The target is a PEP-CTERM sorting domain-containing protein from the Telluria group.

Target sequence: MIRFKHFLSWLTLAAALTGTCGQAAATPLYHVDIDTASLGSGPAFLELYFLGLDGAPAATAIVSSLTGALDGAADLTGTVMGTAPGPFVFGNAGGGGDLVQGIQLGGKFGFDVSFTMLPGDIGTTFGWALFDTTHYLGADGDLGNLFLQPFAPAGQQILVAAPSTRVSSLTKIPEPSTAALMLVAMLAMVAWHRQGVRRV

Starting nanobody (VHH), numbered sequentially along the chain: QVQLVESGGGLVQPGGSLRLSCAASGFTISSLWMTWVRQAPGKGPEWIAVINNFGETSRTDSTKGRFTISRDNAKNTLYLQMTSLKPEDTALYYCAKVGFAPGKYWKLYRGPGTQVTVSS

Backbone model:
Amino acid sequence: MIRFKHFLSWLTLAAALTGTCGQAAATPLYHVDIDTASLGSGPAFLELYFLGLDGAPAATAIVSSLTGALDGAADLTGTVMGTAPGPFVFGNAGGGGDLVQGIQLGGKFGFDVSFTMLPGDIGTTFGWALFDTTHYLGADGDLGNLFLQPFAPAGQQILVAAPSTRVSSLTKIPEPSTAALMLVAMLAMVAWHRQGVRRV
Amino acid sequence: QVQLVESGGGLVQPGGSLRLSCAASGFTISSLWMTWVRQAPGKGPEWIAVINNFGETSRTDSTKGRFTISRDNAKNTLYLQMTSLKPEDTALYYCAKVGFAPGKYWKLYRGPGTQVTVSS
């Protein structure tokens, strides 16, 4: 009787966890390197943004490991929260979020980013740029973009644009299967409950 | 040098139409999210419409669908088509790179603006 009720409770929990993960697609981790050695020295700005249109399905960007010669605190606008070096969490609600970080040119900068997105017909854009008070630096606009395409087939939901310049490069880092990790966690929980049956 | 120059504003009667243009130089307009913003005297800036890198658009409900953003990538030019103009549409209109705190960074991302005046 107690084991049967426990078994049903575990099935309900597993179904809830599986259902939650099945509603939002996780994407791979991306690493961005920015080398400003060719841009001289002095103050500039690094911008990261995550922008969505009205009616876009809910999406998030999680930026971590922001490194380099950062000047002061990041200036955050809209649907974004966090502090350097991260995590910064961006949502696409209300048009999205914008991060502007003062920097000192001449060195290397980097960050990691990953995404979640719900299914739908409208995409969301993540971008990064360098600028000073009058010019974009290192490119004619953004250094690069990652386009979230929730309408695309699985495995093709992230489109990389302007991926490499003299100053910016992007590396995709493979992630473990989410289903495999969740299956292992569920099996471990079931095993522990079987061992937890009272022996007294 | 990054430059945005708006044009096409002017005096128009209520119910009239205008097409605003925004010529961009020093960058490729299709590589950025671009927007139209207006500012009436004594008021804060108001987002009108936005176009993304895919050419998808969104617009504020406050204009009731009377304004349409578009771009011509070959001319590196952004447009705002305005119809059924009302006196409350009187404002200085800017094109800009998308930003969420127009008093912070939007001097770097906007032009000088073009005045639209709607009066009888």
């Amino acid at each position: 009787m107690i084991r049967f009720k426990h078994f049903l409770s575990w099935l309900t929990l597993a179904a809830a966890l599986t259902g939650t993960c099945g509603q939002a697609a996780a994407t791979p981790l991306y690493h961005v390197d920015i080398d400003t050695a060719s841009l001289g020295s002095g103050p500039a700005f690094l911008e990261l943004y995550f922008l969505g249109l009205d009616g876009a399905p809910a999406a998030t960007a999680i930026v971590s490991s922001l490194t380099g010669a950062l000047d002061g605190a990041a200036d955050l606008t809209g649907t974004v929260m966090g502090t350097a070096p991260g995590p910064f969490v961006f949502g696409n609600a209300g048009g999205g979020g914008d991060l502007v970080q003062g920097i000192q040119l001449g060195g290397k900068f980097g960050f990691d980013v990953s995404f979640t997105m719900l299914p739908g017909d409208i995409g969301t854009t993540f971008g990064w740029a360098l600028f000073d008070t009058t010019h974009y630096l290192g490119a004619d606009g953004d250094l690069g973009n990652l386009f979230l395409q929730p309408f695309a087939p699985a495995g093709q939901q992230i489109l990389v644009a302007a991926p490499s310049t003299r100053v910016s490069s992007l590396t995709k880092i493979p992630e473990p299967s989410t289903a495999a990790l969740m299956l292992v966690a569920m099996l471990a929980m079931v095993a522990w409950h079987r061992q937890g049956v009272r022996r007294v | 040098q990054v430059q945005l120059v708006e044009s096409g504003g002017g005096l128009v009667q209520p119910g009239g139409s205008l097409r605003l243009s925004c010529a961009a130089s020093g960058f490729t307009i299709s590589s950025l999210w671009m927007t139209w913003v207006r500012q009436a005297p004594g008021k804060g800036p108001e987002w009108i419409a936005v176009i993304n890198n895919f050419g998808e658009t969104s617009r504020t409900d406050s204009t009731k669908g009377r304004f349409t953003i578009s771009r011509d990538n070959a001319k590196n030019t952004l447009y705002l088509q305005m119809t059924s103009l009302k006196p409350e549409d009187t404002a200085l209109y800017y094109c800009a790179k998308v930003g969420f705190a127009p008093g912070k960074y939007w001097k770097l991302y906007r032009g000088p603006g073009t005045q639209v005046t709607v009066s009888s």

All structures and outcomes here are computed predictions, and none has been tested by experiment.

## Variant 1: positions 54 and 100

F54M/F100G ranks worse than the starting design, which remains the baseline. The swaps remove aromatic rings from the binder's CDR2 and CDR3 loops. Neither design is placed reliably on the target, so contacts cannot explain the difference.

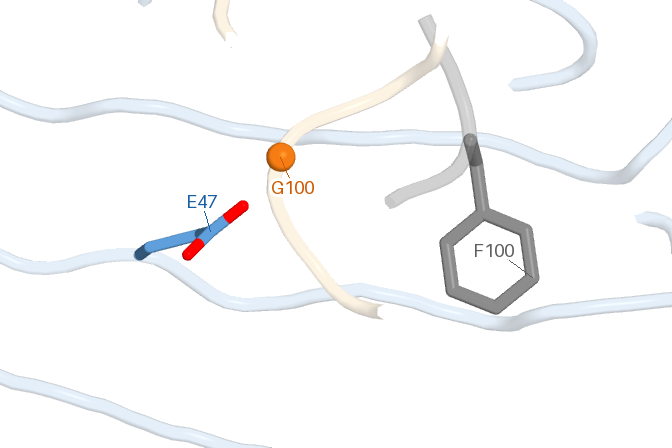
F100G near target Glu47, with the old binder laid onto the new pose; close-ups show the old side chain in gray, the new in orange and target residues in blue. Each close-up shows one of several predicted models, with close polar atoms joined by dashes; a bond that most other predictions lack is treated as absent in the text.

## Variant 2: position 50

V50F is disfavored by the calculation and is dropped. It replaces a small branched side chain in CDR2 with a bulky ring. The binding mode is uncertain both before and after, leaving the cause unclear.

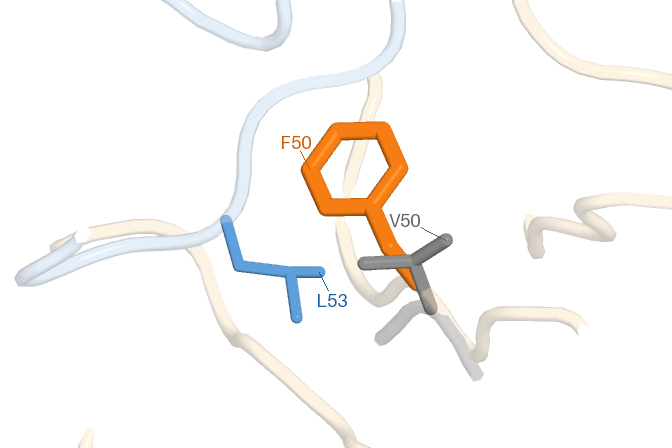
V50F beside target Leu53.

## Variant 3: positions 99 and 100

G99R/F100L ranks far better and becomes the baseline. The binder now takes a defined position on the target. In CDR3, Arg99 forms a salt bridge with target Glu47, while Leu100 rests against target Leu51, Gly96 and Gly97.

Arginine offers a charge partner that glycine cannot, and leucine plausibly suits a patch where the target's glycines allow a close approach. Either swap, or both, could account for the gain.

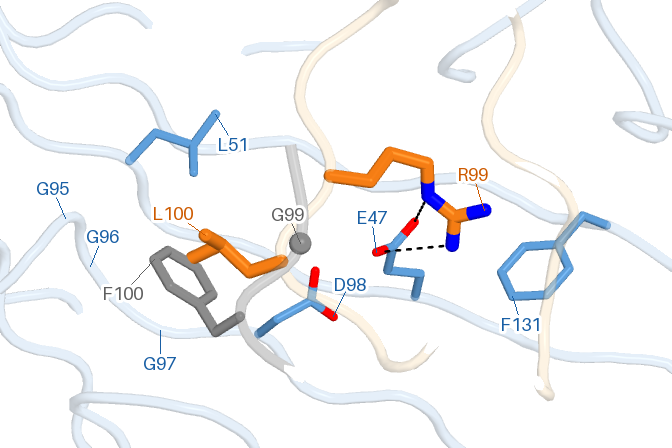
G99R/F100L among target Glu47, Leu51, Gly95 to Asp98 and Phe131.

## Variant 4: positions 31 and 100

S31K/L100I is a much poorer predicted binder than the new baseline. Before the swaps, Ser31 in CDR1 only grazes target Asn145 and Phe147, and binder Leu100 lies on the target's Leu51 patch. Afterward there is no reliable placement. Isoleucine branches closer to the backbone and may fit that patch poorly, but the long, charged lysine could equally be responsible.

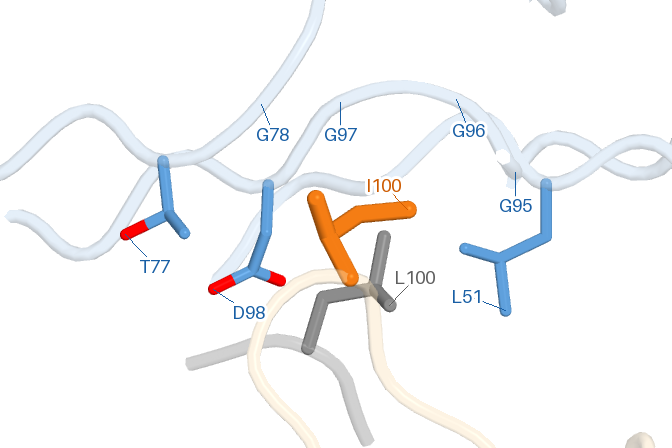
L100I with target Leu51, Thr77, Gly78 and Gly95 to Asp98.

## Variant 5: positions 53 and 57

The calculation strongly disfavors N53Y/T57I. In the baseline's CDR2, Asn53 hydrogen-bonds to target Thr125 and sits against target Phe147, whereas Thr57 merely brushes target Leu53. The variant has no clear binding mode. Tyrosine may be too large to reproduce the asparagine's bond, although its effect is not separated from that of T57I.

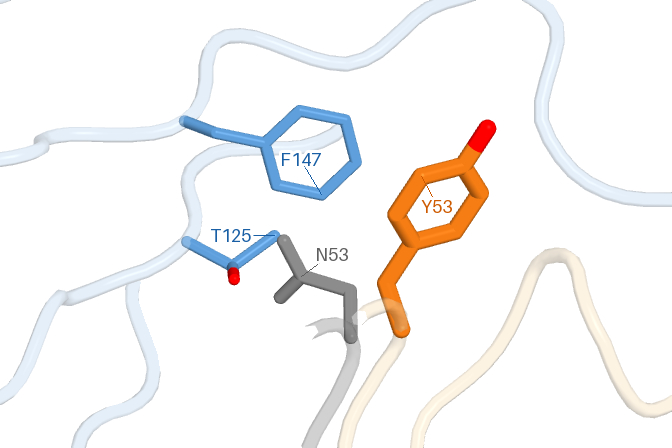
N53Y beside target Thr125 and Phe147.

## Variant 6: positions 105 and 106

Y105K/W106Q ranks far worse. Baseline Tyr105 in CDR3 nestles against target Phe45, Val100 and Phe131, while binder Trp106 has no consistent partner. With both rings gone, the binder's position becomes uncertain. Lysine seems a poor match for that hydrophobic patch, but the loss of tryptophan may also contribute.

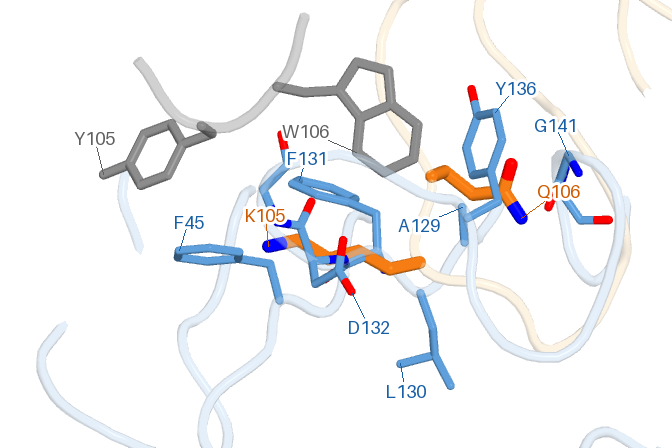
Y105K/W106Q laid onto the baseline pose, near target Phe45, Phe131, Tyr136 and Asp142.

## Variant 7: positions 58 and 109

With S58Y/Y109F, predicted binding is much poorer. Baseline Ser58 in CDR2 makes only glancing contact with target Leu53 and Asp54, and Tyr109 in CDR3 leans on target Tyr136. The variant cannot be placed with confidence. Added bulk at 58 or the missing hydroxyl at 109 could matter, and the contacts do not settle which.

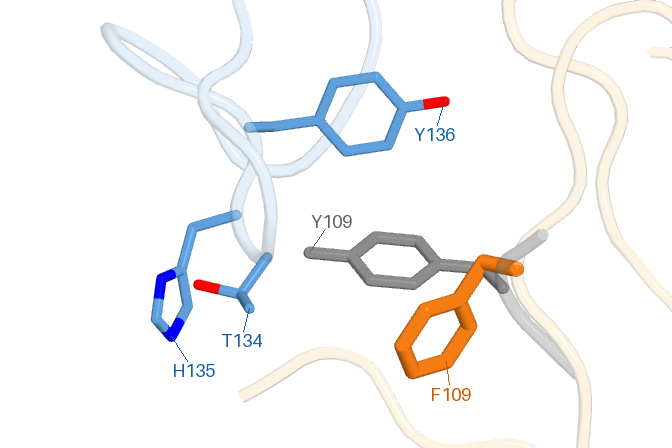
Y109F laid onto the baseline pose, beside target Thr134, His135 and Tyr136.

## Variant 8: positions 97 and 101

K97F/A101V is heavily disfavored. In the baseline's CDR3, Lys97 forms a salt bridge with target Asp142 and touches target Tyr136, and the backbone of Ala101 hydrogen-bonds to target Asp98. No dependable pose survives the swaps. Phenylalanine cannot keep the charge pair, and valine may crowd the backbone bond, so both are plausible causes.

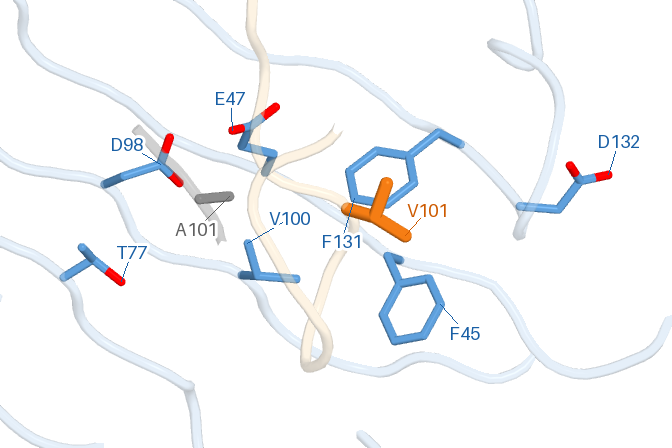
A101V laid onto the baseline pose, near target Phe45, Glu47, Asp98 and Val100.

## Variant 9: position 106

W106D alone ranks far worse. Binder Trp106 has no persistent target contact in this baseline, yet aspartate leaves the binding mode unresolved, so lost contacts do not explain the result. One possibility is repulsion from the acidic target surface nearby, which includes Asp132.

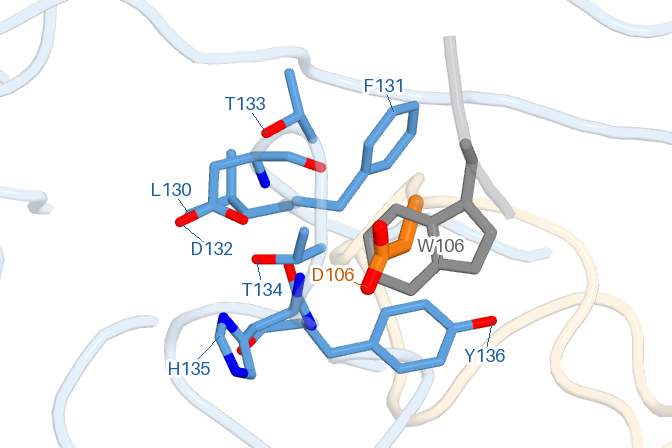
W106D laid onto the baseline pose, alongside target Leu130 to Tyr136.

## Variant 10: positions 33 and 53

W33Y/N53R gives a far poorer predicted binder. Baseline Trp33 in CDR1 covers target Leu51, Gly52, Leu53 and Thr125, and both it and binder Asn53 hydrogen-bond to that threonine. The variant lacks a trustworthy placement. A smaller ring and a longer, charged side chain probably disturb this arrangement, though their shares of the loss are unknown.

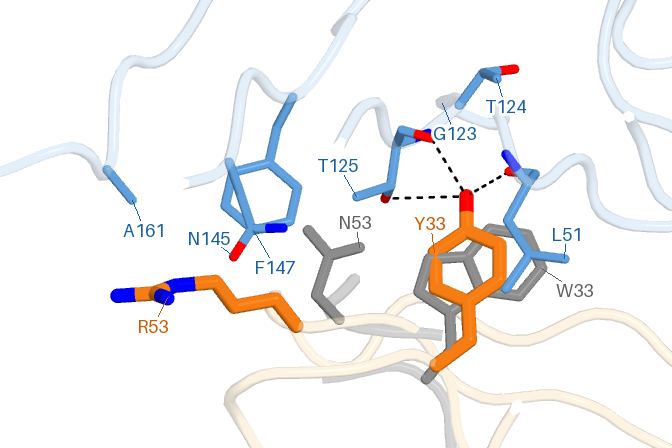
W33Y/N53R around target Leu51, Gly123 to Thr125 and Phe147.

## Variant 11: position 56

E56Q is strongly favored by the calculation and joins G99R/F100L in the baseline. Glu56 in CDR2 already lies against target Ile122 and hydrogen-bonds to the backbone of target Gly123. Gln56 keeps these contacts and adds a bond to the backbone of target Asp121. Elsewhere, binder Lys97 loses its packing against target Tyr136.

The amide can donate a hydrogen bond to a backbone carbonyl, which a carboxylate cannot. Removing a negative charge near target Asp121 probably helps too.

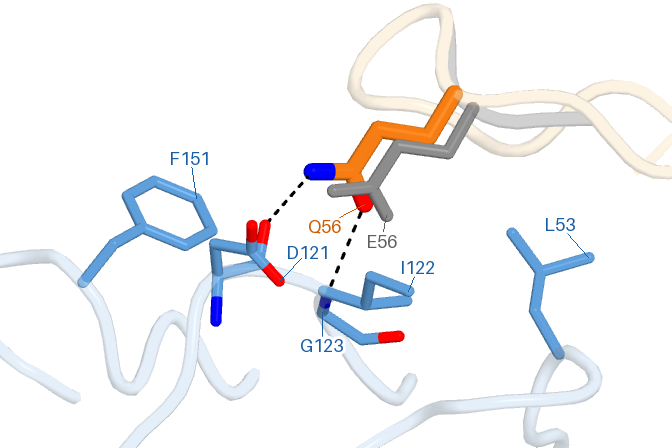
E56Q with target Leu53, Asp121, Ile122, Gly123 and Phe151.

## Variant 12: positions 33 and 106

W33Q/W106D ranks far below the updated baseline, and the pose shifts. Binder Gln33 only skims target Leu51, Leu53 and Thr125, losing the tryptophan's packing and hydrogen bond. In this baseline, binder Trp106 lies along target Phe131 and Thr133 to Tyr136 and bonds to the backbone of Thr134, whereas Asp106 finds no lasting partner. Both losses may contribute.

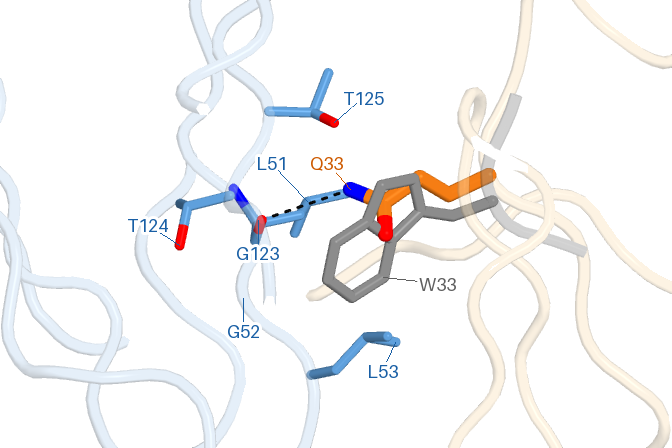
W33Q facing target Leu51 to Leu53 and Gly123 to Thr125.

## Variant 13: position 54

F54Q is a poorer predicted binder. Phe54 in CDR2 fits against target Gly123, Phe147, Leu148, Gln149 and Phe151, of which glutamine retains only Phe151. This largely hydrophobic site appears to prefer a broad ring to a flexible polar chain. A new hydrogen bond from binder Lys97 to target Tyr136 does not make up the difference.

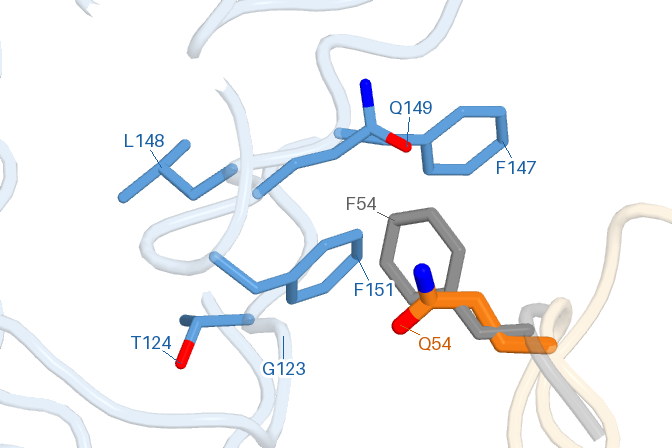
F54Q among target Gly123, Thr124, Phe147 to Gln149 and Phe151.

## Variant 14: position 33

The ranking falls sharply with W33E. Where binder Trp33 spans target Leu51 to Leu53 and bonds to target Thr125, glutamate leaves the complex with no reliable geometry. This single swap shows that the position matters in its own right, probably because a charged side chain replaces neither the indole's flat surface nor its hydrogen-bond donor.

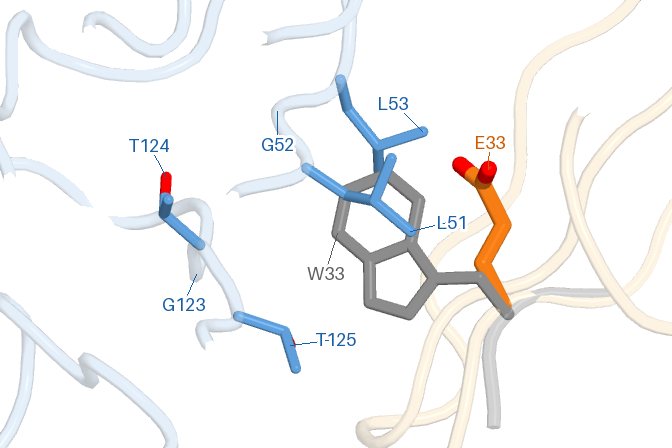
W33E laid onto the baseline pose, facing target Leu51 to Leu53 and Gly123 to Thr125.

## Variant 15: position 106

W106S ranks about the same, and the baseline keeps its tryptophan. Serine gives up the broad contact along target Phe131 and Thr133 to Tyr136, instead touching Thr133 and hydrogen-bonding to its backbone. The large ring therefore seems dispensable here, perhaps because a small neutral residue can still engage the backbone of this target loop.

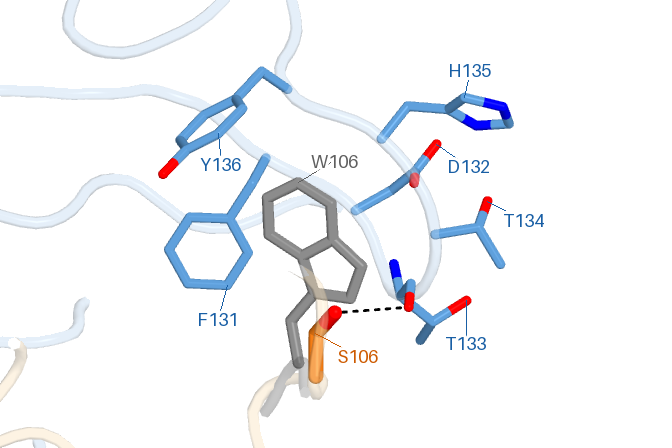
W106S alongside target Phe131 to Tyr136.

## Variant 16: positions 33 and 54

W33Q/F54Q is strongly disfavored. It removes the binder's rings from both the target's Leu51 to Leu53 stretch and its Phe147 to Phe151 stretch, and no convincing pose remains. F54Q alone costs less, which suggests that losing Trp33 adds substantially to the damage.

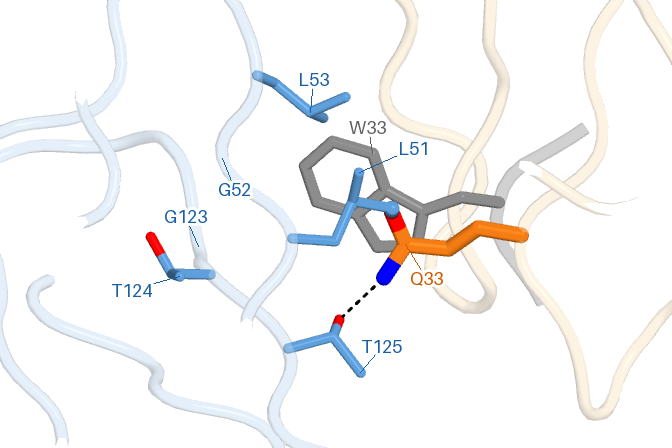
W33Q near target Leu51 to Leu53 and Gly123 to Thr125.

## Variant 17: position 106

W106K ranks worse. Lysine keeps none of the tryptophan's steady contacts with the target loop around Thr134, and binder Lys97 also loses its salt bridge to target Asp142. Since serine is tolerated while lysine and, on the earlier baseline, aspartate are not, charge seems more troublesome at this position than reduced size.

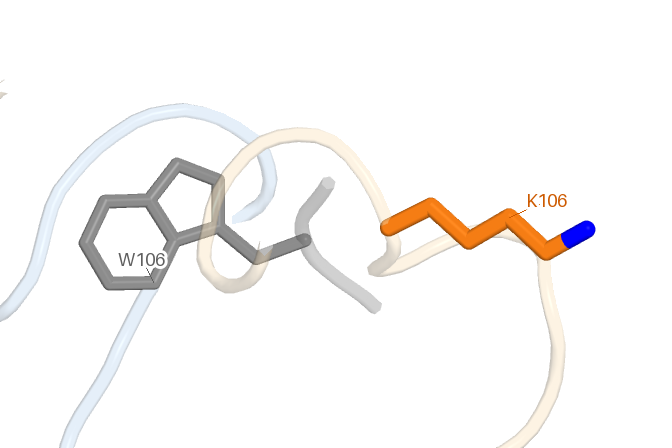
W106K with the old binder laid onto the new pose and no target residue close enough to draw.

## Variant 18: position 26

G26H leaves the ranking essentially unchanged and is not carried forward. Glycine and histidine at this CDR1 position both make only marginal contact with target Asp140, consistent with a site at the rim of the interface. Binder Lys97 gains a hydrogen bond to target Tyr136, without evident benefit.

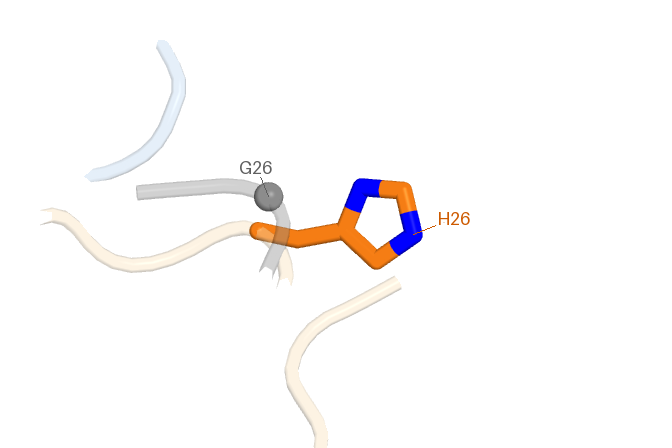
G26H, with no target residue near enough to be shown.

## The resulting design

The best design overall carries E56Q/G99R/F100L. It ranks far better than the start and has a confidently predicted interface.

Final sequence: QVQLVESGGGLVQPGGSLRLSCAASGFTISSLWMTWVRQAPGKGPEWIAVINNFGQTSRTDSTKGRFTISRDNAKNTLYLQMTSLKPEDTALYYCAKVRLAPGKYWKLYRGPGTQVTVSS

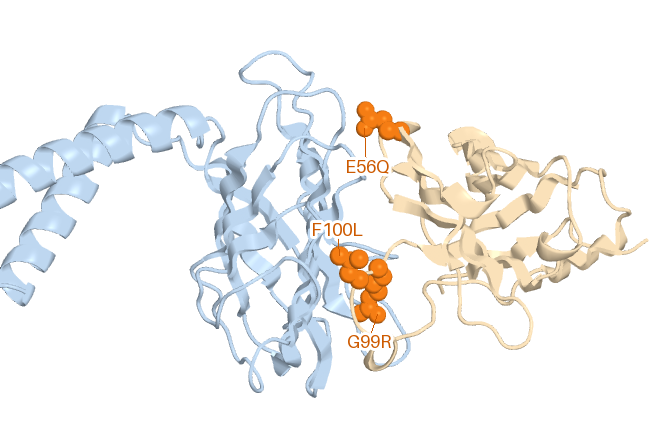
The whole final complex, with the target in pale blue, the binder in pale orange and the E56Q/G99R/F100L side chains as orange spheres.

## What this target wants from a binder

The predictions favor a binder that covers the target's hydrophobic patches and pairs with the acidic residues around them. In CDR1 and CDR2, single swaps support tryptophan at 33, over target Leu51 to Leu53 and Thr125, and phenylalanine at 54, against target Phe147 and Phe151. They also support a neutral amide at 56, bonding to the backbone of target Asp121 and Gly123. Binder Asn53 adds a bond to target Thr125, while binder Val50 and Asn52 rest on target Leu53.

In CDR3, the favored design pairs Lys97, Arg99 and Lys104 with target Asp142, Glu47 and Asp75, respectively. Binder Val98 and Leu100 cover target Leu51, and binder Tyr109 meets target Tyr136. Binder Tyr105 lies on target Phe45, Val100 and Phe131 and bonds to target Asp75. Support for these individual choices is less direct, since they are changed only in pairs or, at 98 and 104, not at all.

The calculations argue against trading the rings at binder positions 33 and 54 for flexible polar side chains, restoring an acid at 56, or putting either charge at 106. Larger residues at 53 also fare badly, though only in paired swaps. Serine at 106 and histidine at 26 are tolerated, with no predicted gain in binding.